# A nanobody on the DUF6318 domain from Phycicoccus

The target is a DUF6318 domain-containing protein from an unclassified Phycicoccus, and the binder is a nanobody of 118 residues. Every structure and every binding outcome on this page was computed; none was measured. Whether any of these designs binds in reality is unknown.

Each trial started from the best design so far. If the variant was predicted to be better, its substitutions were carried into the next trial; if not, they were dropped. Residues are numbered sequentially along each chain, so the nanobody numbers do not follow an antibody scheme.

Target sequence: MAVPPAASKKTPEGAEAFARFYTESMDAAMVAGSSAEITALSLRSCNACTRLIKVVDERAAKGQHQEKRSFTLGASQLDPSSSNTRPIVEVLVTNAGGRIVDQEGVTVSKLGEERLNFRHTLAWRDGWRVEKSELIR
Starting design: QVQLVESGGGLVQAGGSLRLSCAASGSIFDDMTMGWYRQAPGKERELVAAIYIGSGNTYYADSVKGRFTISRDNAKNTVYLQMNSLKPEDTAVYYCAANDFAYFKTYWGQGTQVTVSS

Backbone model:
């Protein structure tokens, strides 16, 4: 997935658009079985990003992936603690869950429905990058 | 993968204090958040306080700031909620939760009742 023009602006609105795009990219990575896009959009200092990348990569090494997209994004907002140099964005998600499947399409595990609030801290490095992420509810 | 066991709830008079404990079993990682939610009858579950495991940073709902303190004992893999100056409106079932970013998963405890009488 390419970063949308709206998410490439060094503004509060651009930061929010990027946080939403990154959240969509997490869902896409699980389905694609590829961590390349989220790796490019994450700073190495993001421990949560690194753990997510490891999950995707370990599944891919076993020939496994999430069967289909499962995120529906709800509201997002800039956190009151945001600054111009370090925006913090909360993104609400309903994750419908689904199945993790192998290369033959056999279910290896099931994921339940979750209501999630992702909190992304962003930094500008010739475009937005995720410096820190957390799941806060 | 992660199991949470709450304790410390009970009945207390307004102005009193309680300390809730949440013992976690399983793997706890630096990117996880642990916290306390509460649900009063007829209301939605709300986040009360949280602690980010890696940094130790904390969050509090406005309604509890200055009265509640979340803390963690790394050696015991336990998170605490110290509740001071309790009010009748704090009456709820309190749930411990652990949020695992990498798996998009929240683990919940069974809940513990806190009742604050006038």
């Amino acid at each position: 997935m390419a970063v949308p023009p709206a998410a490439s602006k060094k503004t509060p609105e651009g930061a929010e658009a990027f946080a939403r795009f990154y959240t969509e990219s997490m869902d896409a990575a699980m389905v694609a079985g590829s961590s390349a896009e989220i790796t490019a959009l994450s700073l190495r200092s993001c421990n949560a990003c690194t753990r997510l990348i490891k999950v995707v990569d370990e599944r891919a090494a076993k020939g496994q992936h999430q069967e289909k997209r499962s995120f529906t994004l709800g509201a997002s907002q800039l956190d009151p603690s945001s600054s111009n140099t370090r925006p913090i964005v909360e993104v609400l998600v309903t994750n419908a869950g689904g199945r993790i499947v192998d290369q033959e399409g056999v279910t290896v595990s099931k994921l339940g429905e979750e209501r999630l609030n992702f909190r992304h801290t962003l930094a500008w490095r010739d475009g937005w990058r995720v410096e820190k992420s957390e799941l806060i509810r | 993968q992660v199991q949470l066991v709450e304790s410390g709830g009970g009945l207390v008079q307004a102005g009193g204090s309680l300390r809730l404990s949440c013992a976690a079993s399983g793997s706890i990682f630096d990117d996880m958040t642990m916290g306390w939610y509460r649900q009063a009858p007829g209301k939605e579950r709300e986040l009360v306080a949280a602690i980010y495991i890696g940094s130790g940073n904390t969050y509090y709902a406005d309604s509890v700031k200055g009265r509640f303190t979340i803390s963690r004992d790394n050696a015991k893999n336990t998170v605490y909620l110290q509740m001071n100056s309790l009010k009748p409106e704090d009456t709820a079932v309190y749930y411990c939760a652990a949020n695992d970013f990498a798996y998009f998963k929240t683990y919940w405890g069974q809940g513990t009742q806190v009742t604050v009488s006038s």

## How the starting design sat

The nanobody lay across two surfaces of the target, one helical and one made of strands. CDR3 did most of the work. Its F101 and F104 were buried among greasy target residues: F101 touched M26, A48, L52, F118, S133, E134 and L135, while F104 touched M26, M30, L52, F71 and F118. Beside them, the binder's A102 rested on the target's R51 and Y103 on V55.

Charge pairs framed this core. The binder's D31 in CDR1 and D100 in CDR3 both formed salt bridges with the target's R51, and K105 formed one with E114. At the edges, F29 in CDR1 lay on R51, Y52 in CDR2 on E134, and N99 in CDR3 on L135.

## CDR3 and CDR1 over the target's helices

Trial 1 was A to Y at position 102. The old alanine was a small CDR3 side chain resting on the target's R51. With this substitution, predicted binding came out far weaker than for the best design so far, which was still the starting design. The model could not place the tyrosine reliably. The likely reason is size: a bulky ring had to fit where a single methyl group had been.

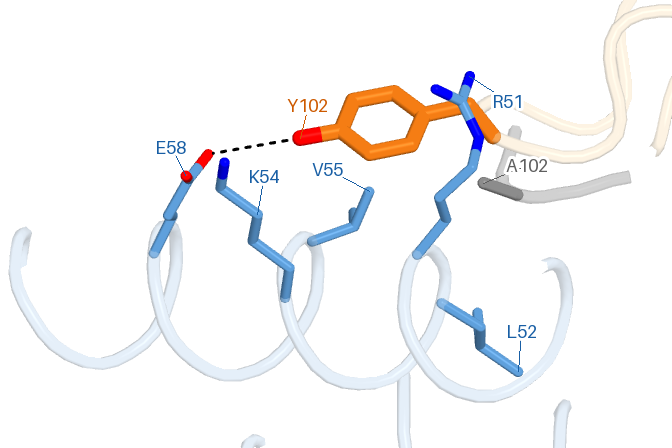
A to Y at position 102, with the old side chain in gray, the new one in orange and the target's R51, L52, K54, V55 and E58 in blue. Only one of the repeated predictions is pictured each time, with dashes for its possible hydrogen bonds; the description keeps to bonds found in a majority of the models.

Trial 2 paired D to S at position 31 with M to I at position 32, both in CDR1. D31 touched the target's A48 and R51 and formed a salt bridge with R51, while M32 had no steady contact with the target. For this pair, the model expected binding to fall, so the starting design was kept. S31 still touched A48 and R51, but without the salt bridge, and I32 made no steady contact. T106, in CDR3, gained a hydrogen bond to the backbone of the target's R137. The lost charge pair probably mattered, though the two substitutions were not tested apart.

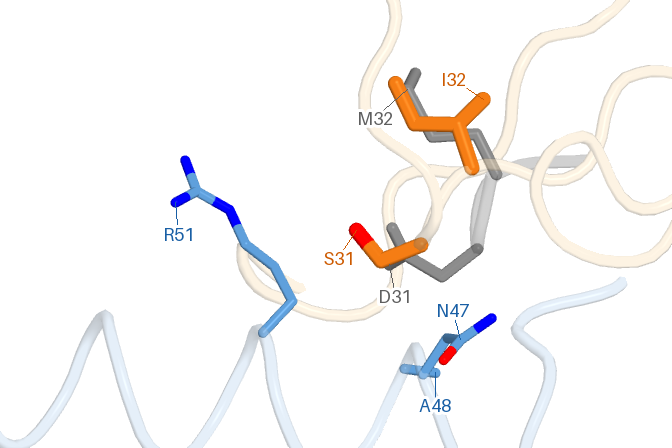
D to S at position 31 and M to I at position 32, with the target's N47, A48 and R51.

Trial 3 was F to G at position 104, in the middle of the greasy core, where the phenylalanine touched the target's M26, M30, L52, F71 and F118. This variant was annotated, on computed evidence alone, as strongly affinity-lowering, and it was dropped. No reliable placement came out for the new residue. Glycine has no side chain, so it presumably left the pocket unfilled.

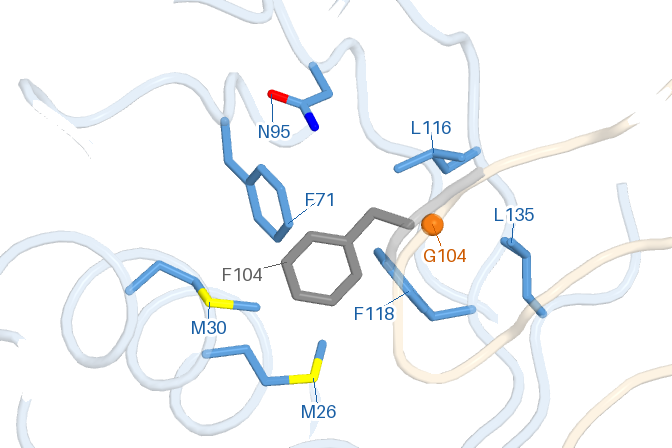
F to G at position 104, laid onto the earlier design's pose, with the target's M26, M30, F71, N95, L116, F118 and L135.

## The edges of CDR3 along the target's strands

Trial 4 was N to L at position 99. The asparagine, near the start of CDR3, touched only the target's L135. Following this substitution, the binder was predicted to bind the target more tightly, and L99 was carried forward. The leucine touched both L135 and R137. Elsewhere, F104 gained contact with L116, and T106 gained two hydrogen bonds to E114, one from its backbone and one from its side chain. A greasy side chain probably suits a neighbor like L135 better than a polar one does.

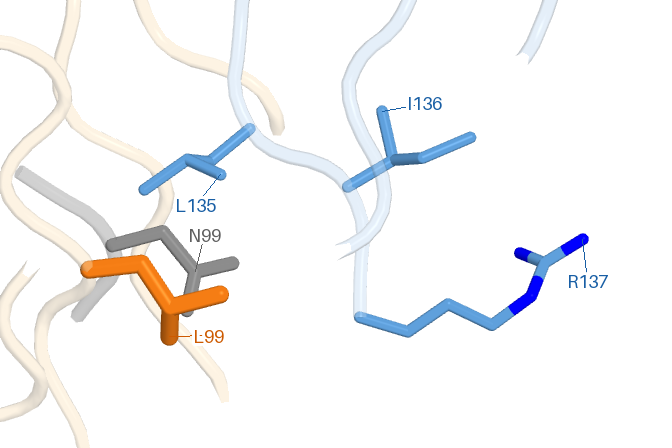
N to L at position 99, with the target's L135, I136 and R137.

Trial 5 was T to D at position 106, near the end of CDR3. In the best design so far, the threonine held those two hydrogen bonds to the target's E114. Under this substitution, the interface was expected to become much weaker, and the threonine was kept. D106 did form a salt bridge with R137, but it also sat close to E114, which carries the same negative charge. That repulsion may have outweighed the new pair.

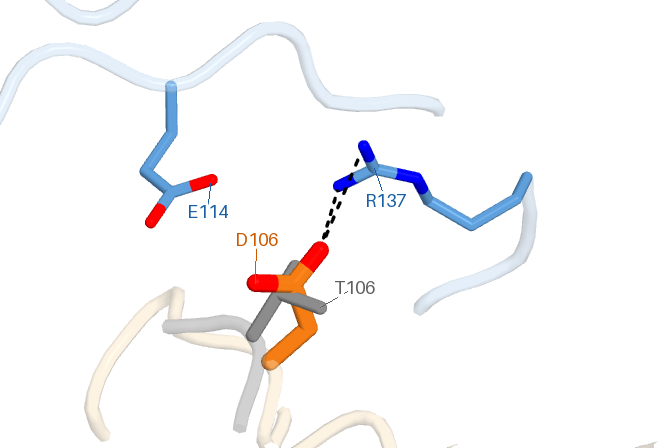
T to D at position 106, with the target's E114 and R137.

## Back across CDR1 and the core of CDR3

Trial 6 was F to S at position 29, in CDR1, where the phenylalanine lay against the target's R51. With this substitution, predicted binding came out weaker than for the best design so far, and it was not kept. S29 still touched R51, and Y59 in CDR2 gained contact with the target's I136. Serine is small and polar, so it probably covered the arginine less well than an aromatic ring.

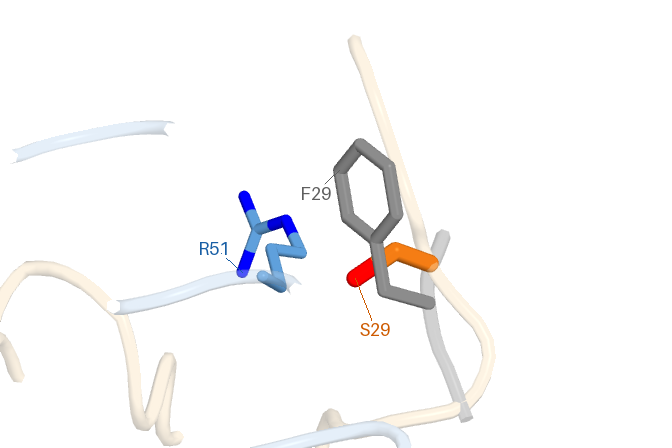
F to S at position 29, with the target's R51.

Trial 7 returned to A to Y at position 102, this time with L99 in place. The alanine still rested on the target's R51. For this substitution, the model expected binding to fall steeply, and the alanine stayed. Again the tyrosine could not be placed with confidence. Having leucine at 99 apparently did not make room for a large ring at 102.

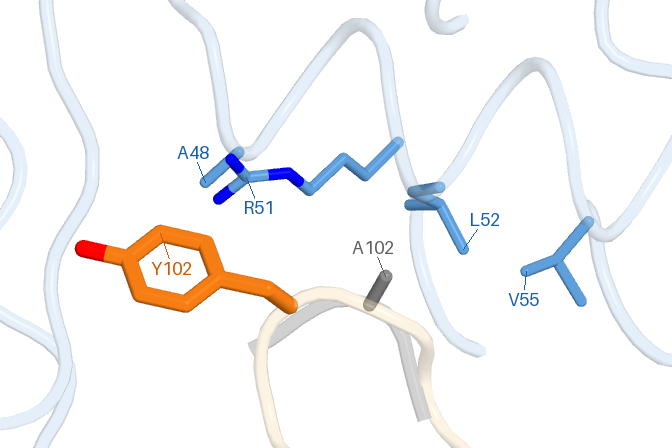
A to Y at position 102 in the design carrying L99, with the target's A48, R51, L52 and V55.

Trial 8 combined F to R at position 101 with T to V at position 106. F101 was buried against the target's M26, A48, L52, F118, S133 and E134, while T106 held its hydrogen bonds to E114. The double variant was annotated as strongly affinity-lowering, again a computed call, and neither substitution was kept. Neither new side chain had a dependable position. Placing a charged arginine among greasy residues is a plausible cause, but the pair cannot show how much each substitution contributed.

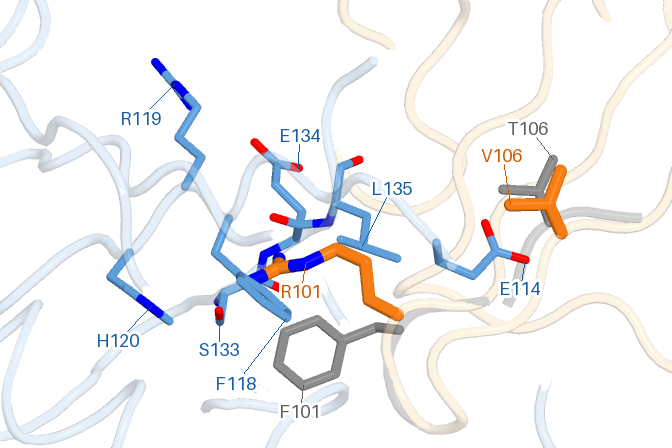
F to R at position 101 and T to V at position 106, laid onto the earlier design's pose, with the target's E114, F118, R119, H120, S133, E134 and L135.

Trial 9 was A to V at position 102, a much smaller step up in size than tyrosine. The alanine's one contact was still the target's R51. Following this substitution, the binder was predicted to bind the target far less tightly, and it was dropped. V102 itself touched more of the target, reaching R51, L52 and V55, but the neighboring F104 lost its contacts with M26, M30 and L52. The extra bulk probably disturbed the packing of that more important ring.

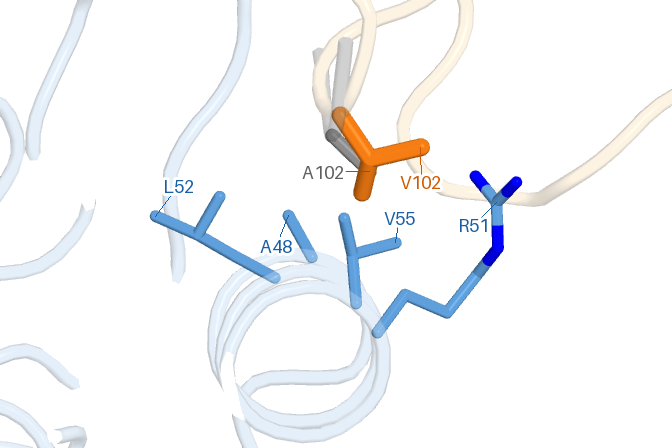
A to V at position 102, with the target's A48, R51, L52 and V55.

## CDR2 and the two ends of the CDR3 contact

Trial 10 paired N to R at position 57, in CDR2, with F to Y at position 104. N57 had no steady contact with the target. F104 filled the pocket formed by M26, M30, L52, F71, L116 and F118. Under this pair, the interface was predicted to become stronger, and both substitutions were carried forward. R57 formed a salt bridge with the target's E134 and lay against R119, although that put two positive charges close together. Y104 kept most of the pocket contacts, lost the one with L116, and added a hydrogen bond from its side chain to the backbone of M26. Either change could have helped, and the trial does not separate them.

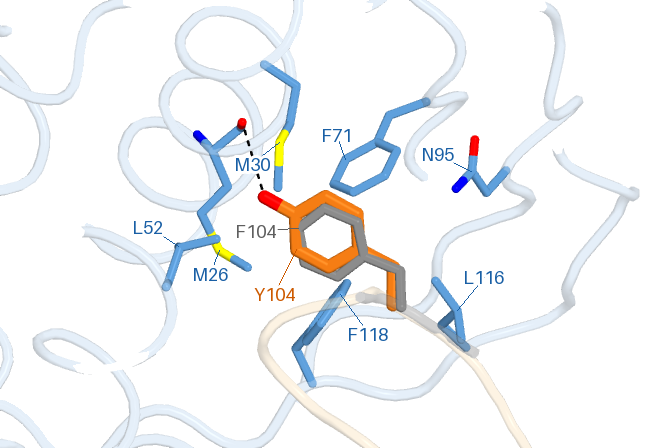
F to Y at position 104, with the target's M26, M30, L52, F71, N95, L116 and F118.

Trial 11 was T to K at position 106. By now the threonine's remaining contact was a hydrogen bond from its backbone to the target's E114. With this substitution, predicted binding came out stronger than for the best design so far, and K106 was carried forward. The backbone hydrogen bond remained. The lysine side chain also lay against E114 and R137 and formed a hydrogen bond to the backbone of R115. A positive charge probably suits the acidic E114, where the aspartate of trial 5 brought a negative one.

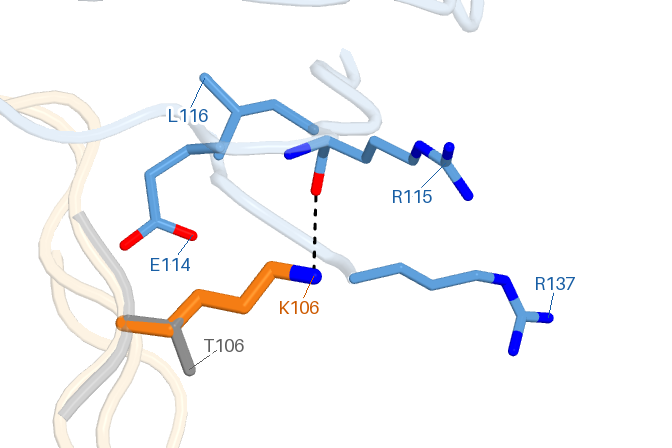
T to K at position 106, with the target's E114, R115, L116 and R137.

Trial 12 paired Y to V at position 59, in CDR2, with Y to F at position 104. Y59 made only a light contact with the target's R137, while Y104 filled its pocket and held the hydrogen bond to the backbone of M26. For this pair, the model expected binding to fall, so both tyrosines stayed. V59 had no steady contact, and F104 kept the pocket contacts but lost the hydrogen bond, since phenylalanine has no hydroxyl. Either loss could account for the result.

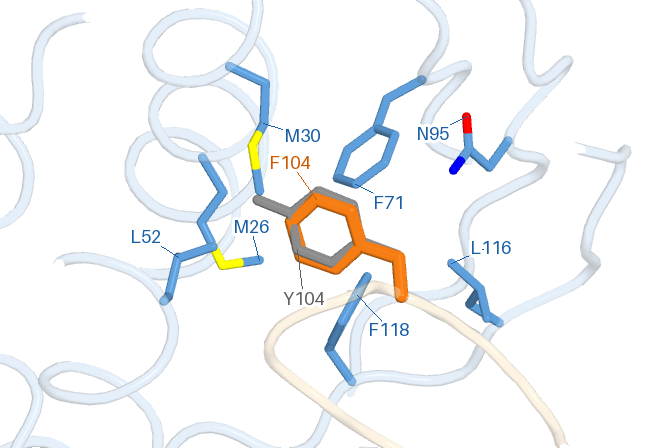
Y to F at position 104, with the target's M26, M30, L52, F71, N95, L116 and F118.

Trial 13 was Y to M at position 59 alone, at the same light contact with R137. This variant was annotated as affinity-lowering by prediction, and the tyrosine was kept. M59 actually lay more firmly against R137, so the contacts do not explain the drop.

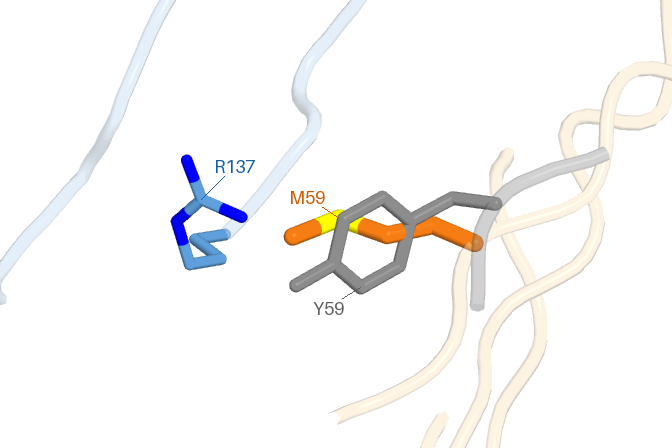
Y to M at position 59, with the target's R137.

## CDR1 and the pocket once more

Trial 14 was F to Y at position 29, where the phenylalanine lay on the target's R51. Following this substitution, the binder was predicted to bind the target about as tightly as the best design so far, so F29 was kept. Y29 made the same contact with R51. Both residues are aromatic, which probably explains why little changed.

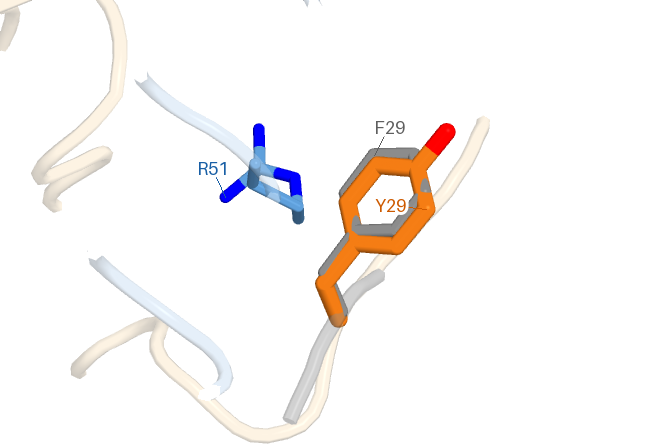
F to Y at position 29, with the target's R51.

Trial 15 combined A to K at position 102 with Y to L at position 104. A102 rested on the target's R51, and Y104 filled the pocket and bonded to the backbone of M26. Under this pair, the interface was expected to become much weaker, and neither was kept. The model settled on no clear position for either side chain. Lysine brings a positive charge towards R51, and leucine lacks both ring and hydroxyl, so either could be to blame.

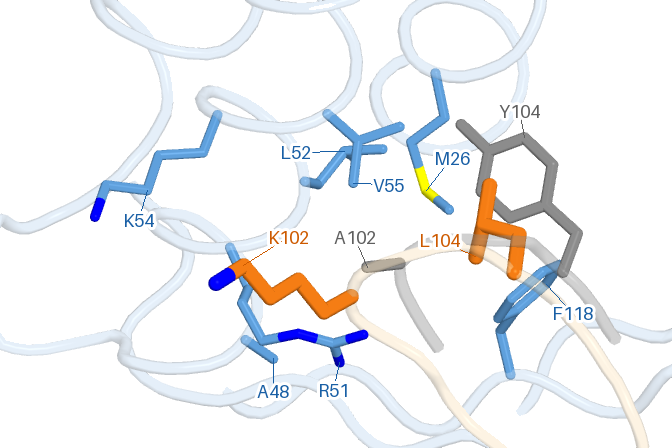
A to K at position 102 and Y to L at position 104, laid onto the earlier design's pose, with the target's M26, A48, R51, L52, K54, V55 and F118.

## The final design

The overall best was the design from trial 11, which carries R57, L99, Y104 and K106. It was predicted to bind far better than the starting design, and its modelled interface is confident.

Final design: QVQLVESGGGLVQAGGSLRLSCAASGSIFDDMTMGWYRQAPGKERELVAAIYIGSGRTYYADSVKGRFTISRDNAKNTVYLQMNSLKPEDTAVYYCAALDFAYYKKYWGQGTQVTVSS

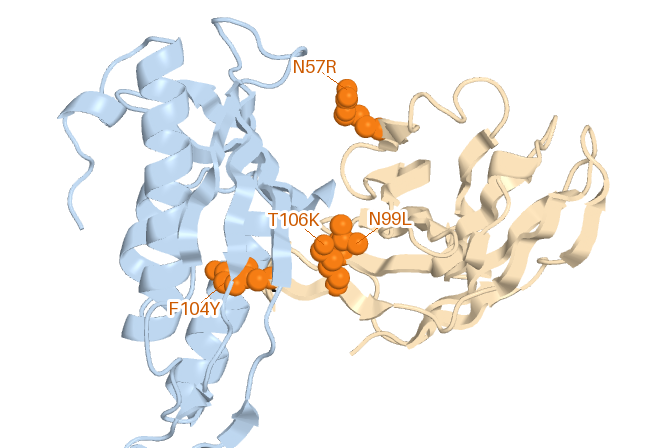
The whole final complex, with the target in pale blue, the binder in pale orange and the side chains that differ from the start as orange spheres.

## What this target wants from a binder

The predictions favor a CDR3 that fills the greasy pocket between helices and strands. Position 104 needs a large aromatic residue: glycine failed there alone, and leucine failed alongside another change. Tyrosine may be better than phenylalanine, but each comparison included a second substitution. Position 101 appears to want its phenylalanine, though arginine was tried only in a pair.

Position 102 should stay small. Valine and tyrosine were both predicted to be costly, and lysine did no better in a pair.

Around the pocket, charge should complement the target. An acid at position 31 pairs with R51, and its loss coincided with weaker predicted binding, again in a pair. At position 106, near E114, lysine was favored and aspartate was not. Arginine at 57 can pair with E134 but sits near R119, so its own value remains unsettled.

At the edges, the predictions favor leucine at 99 against L135 and an aromatic residue at 29 against R51. Tyrosine at 59 is best left alone, even though its contact looks slight.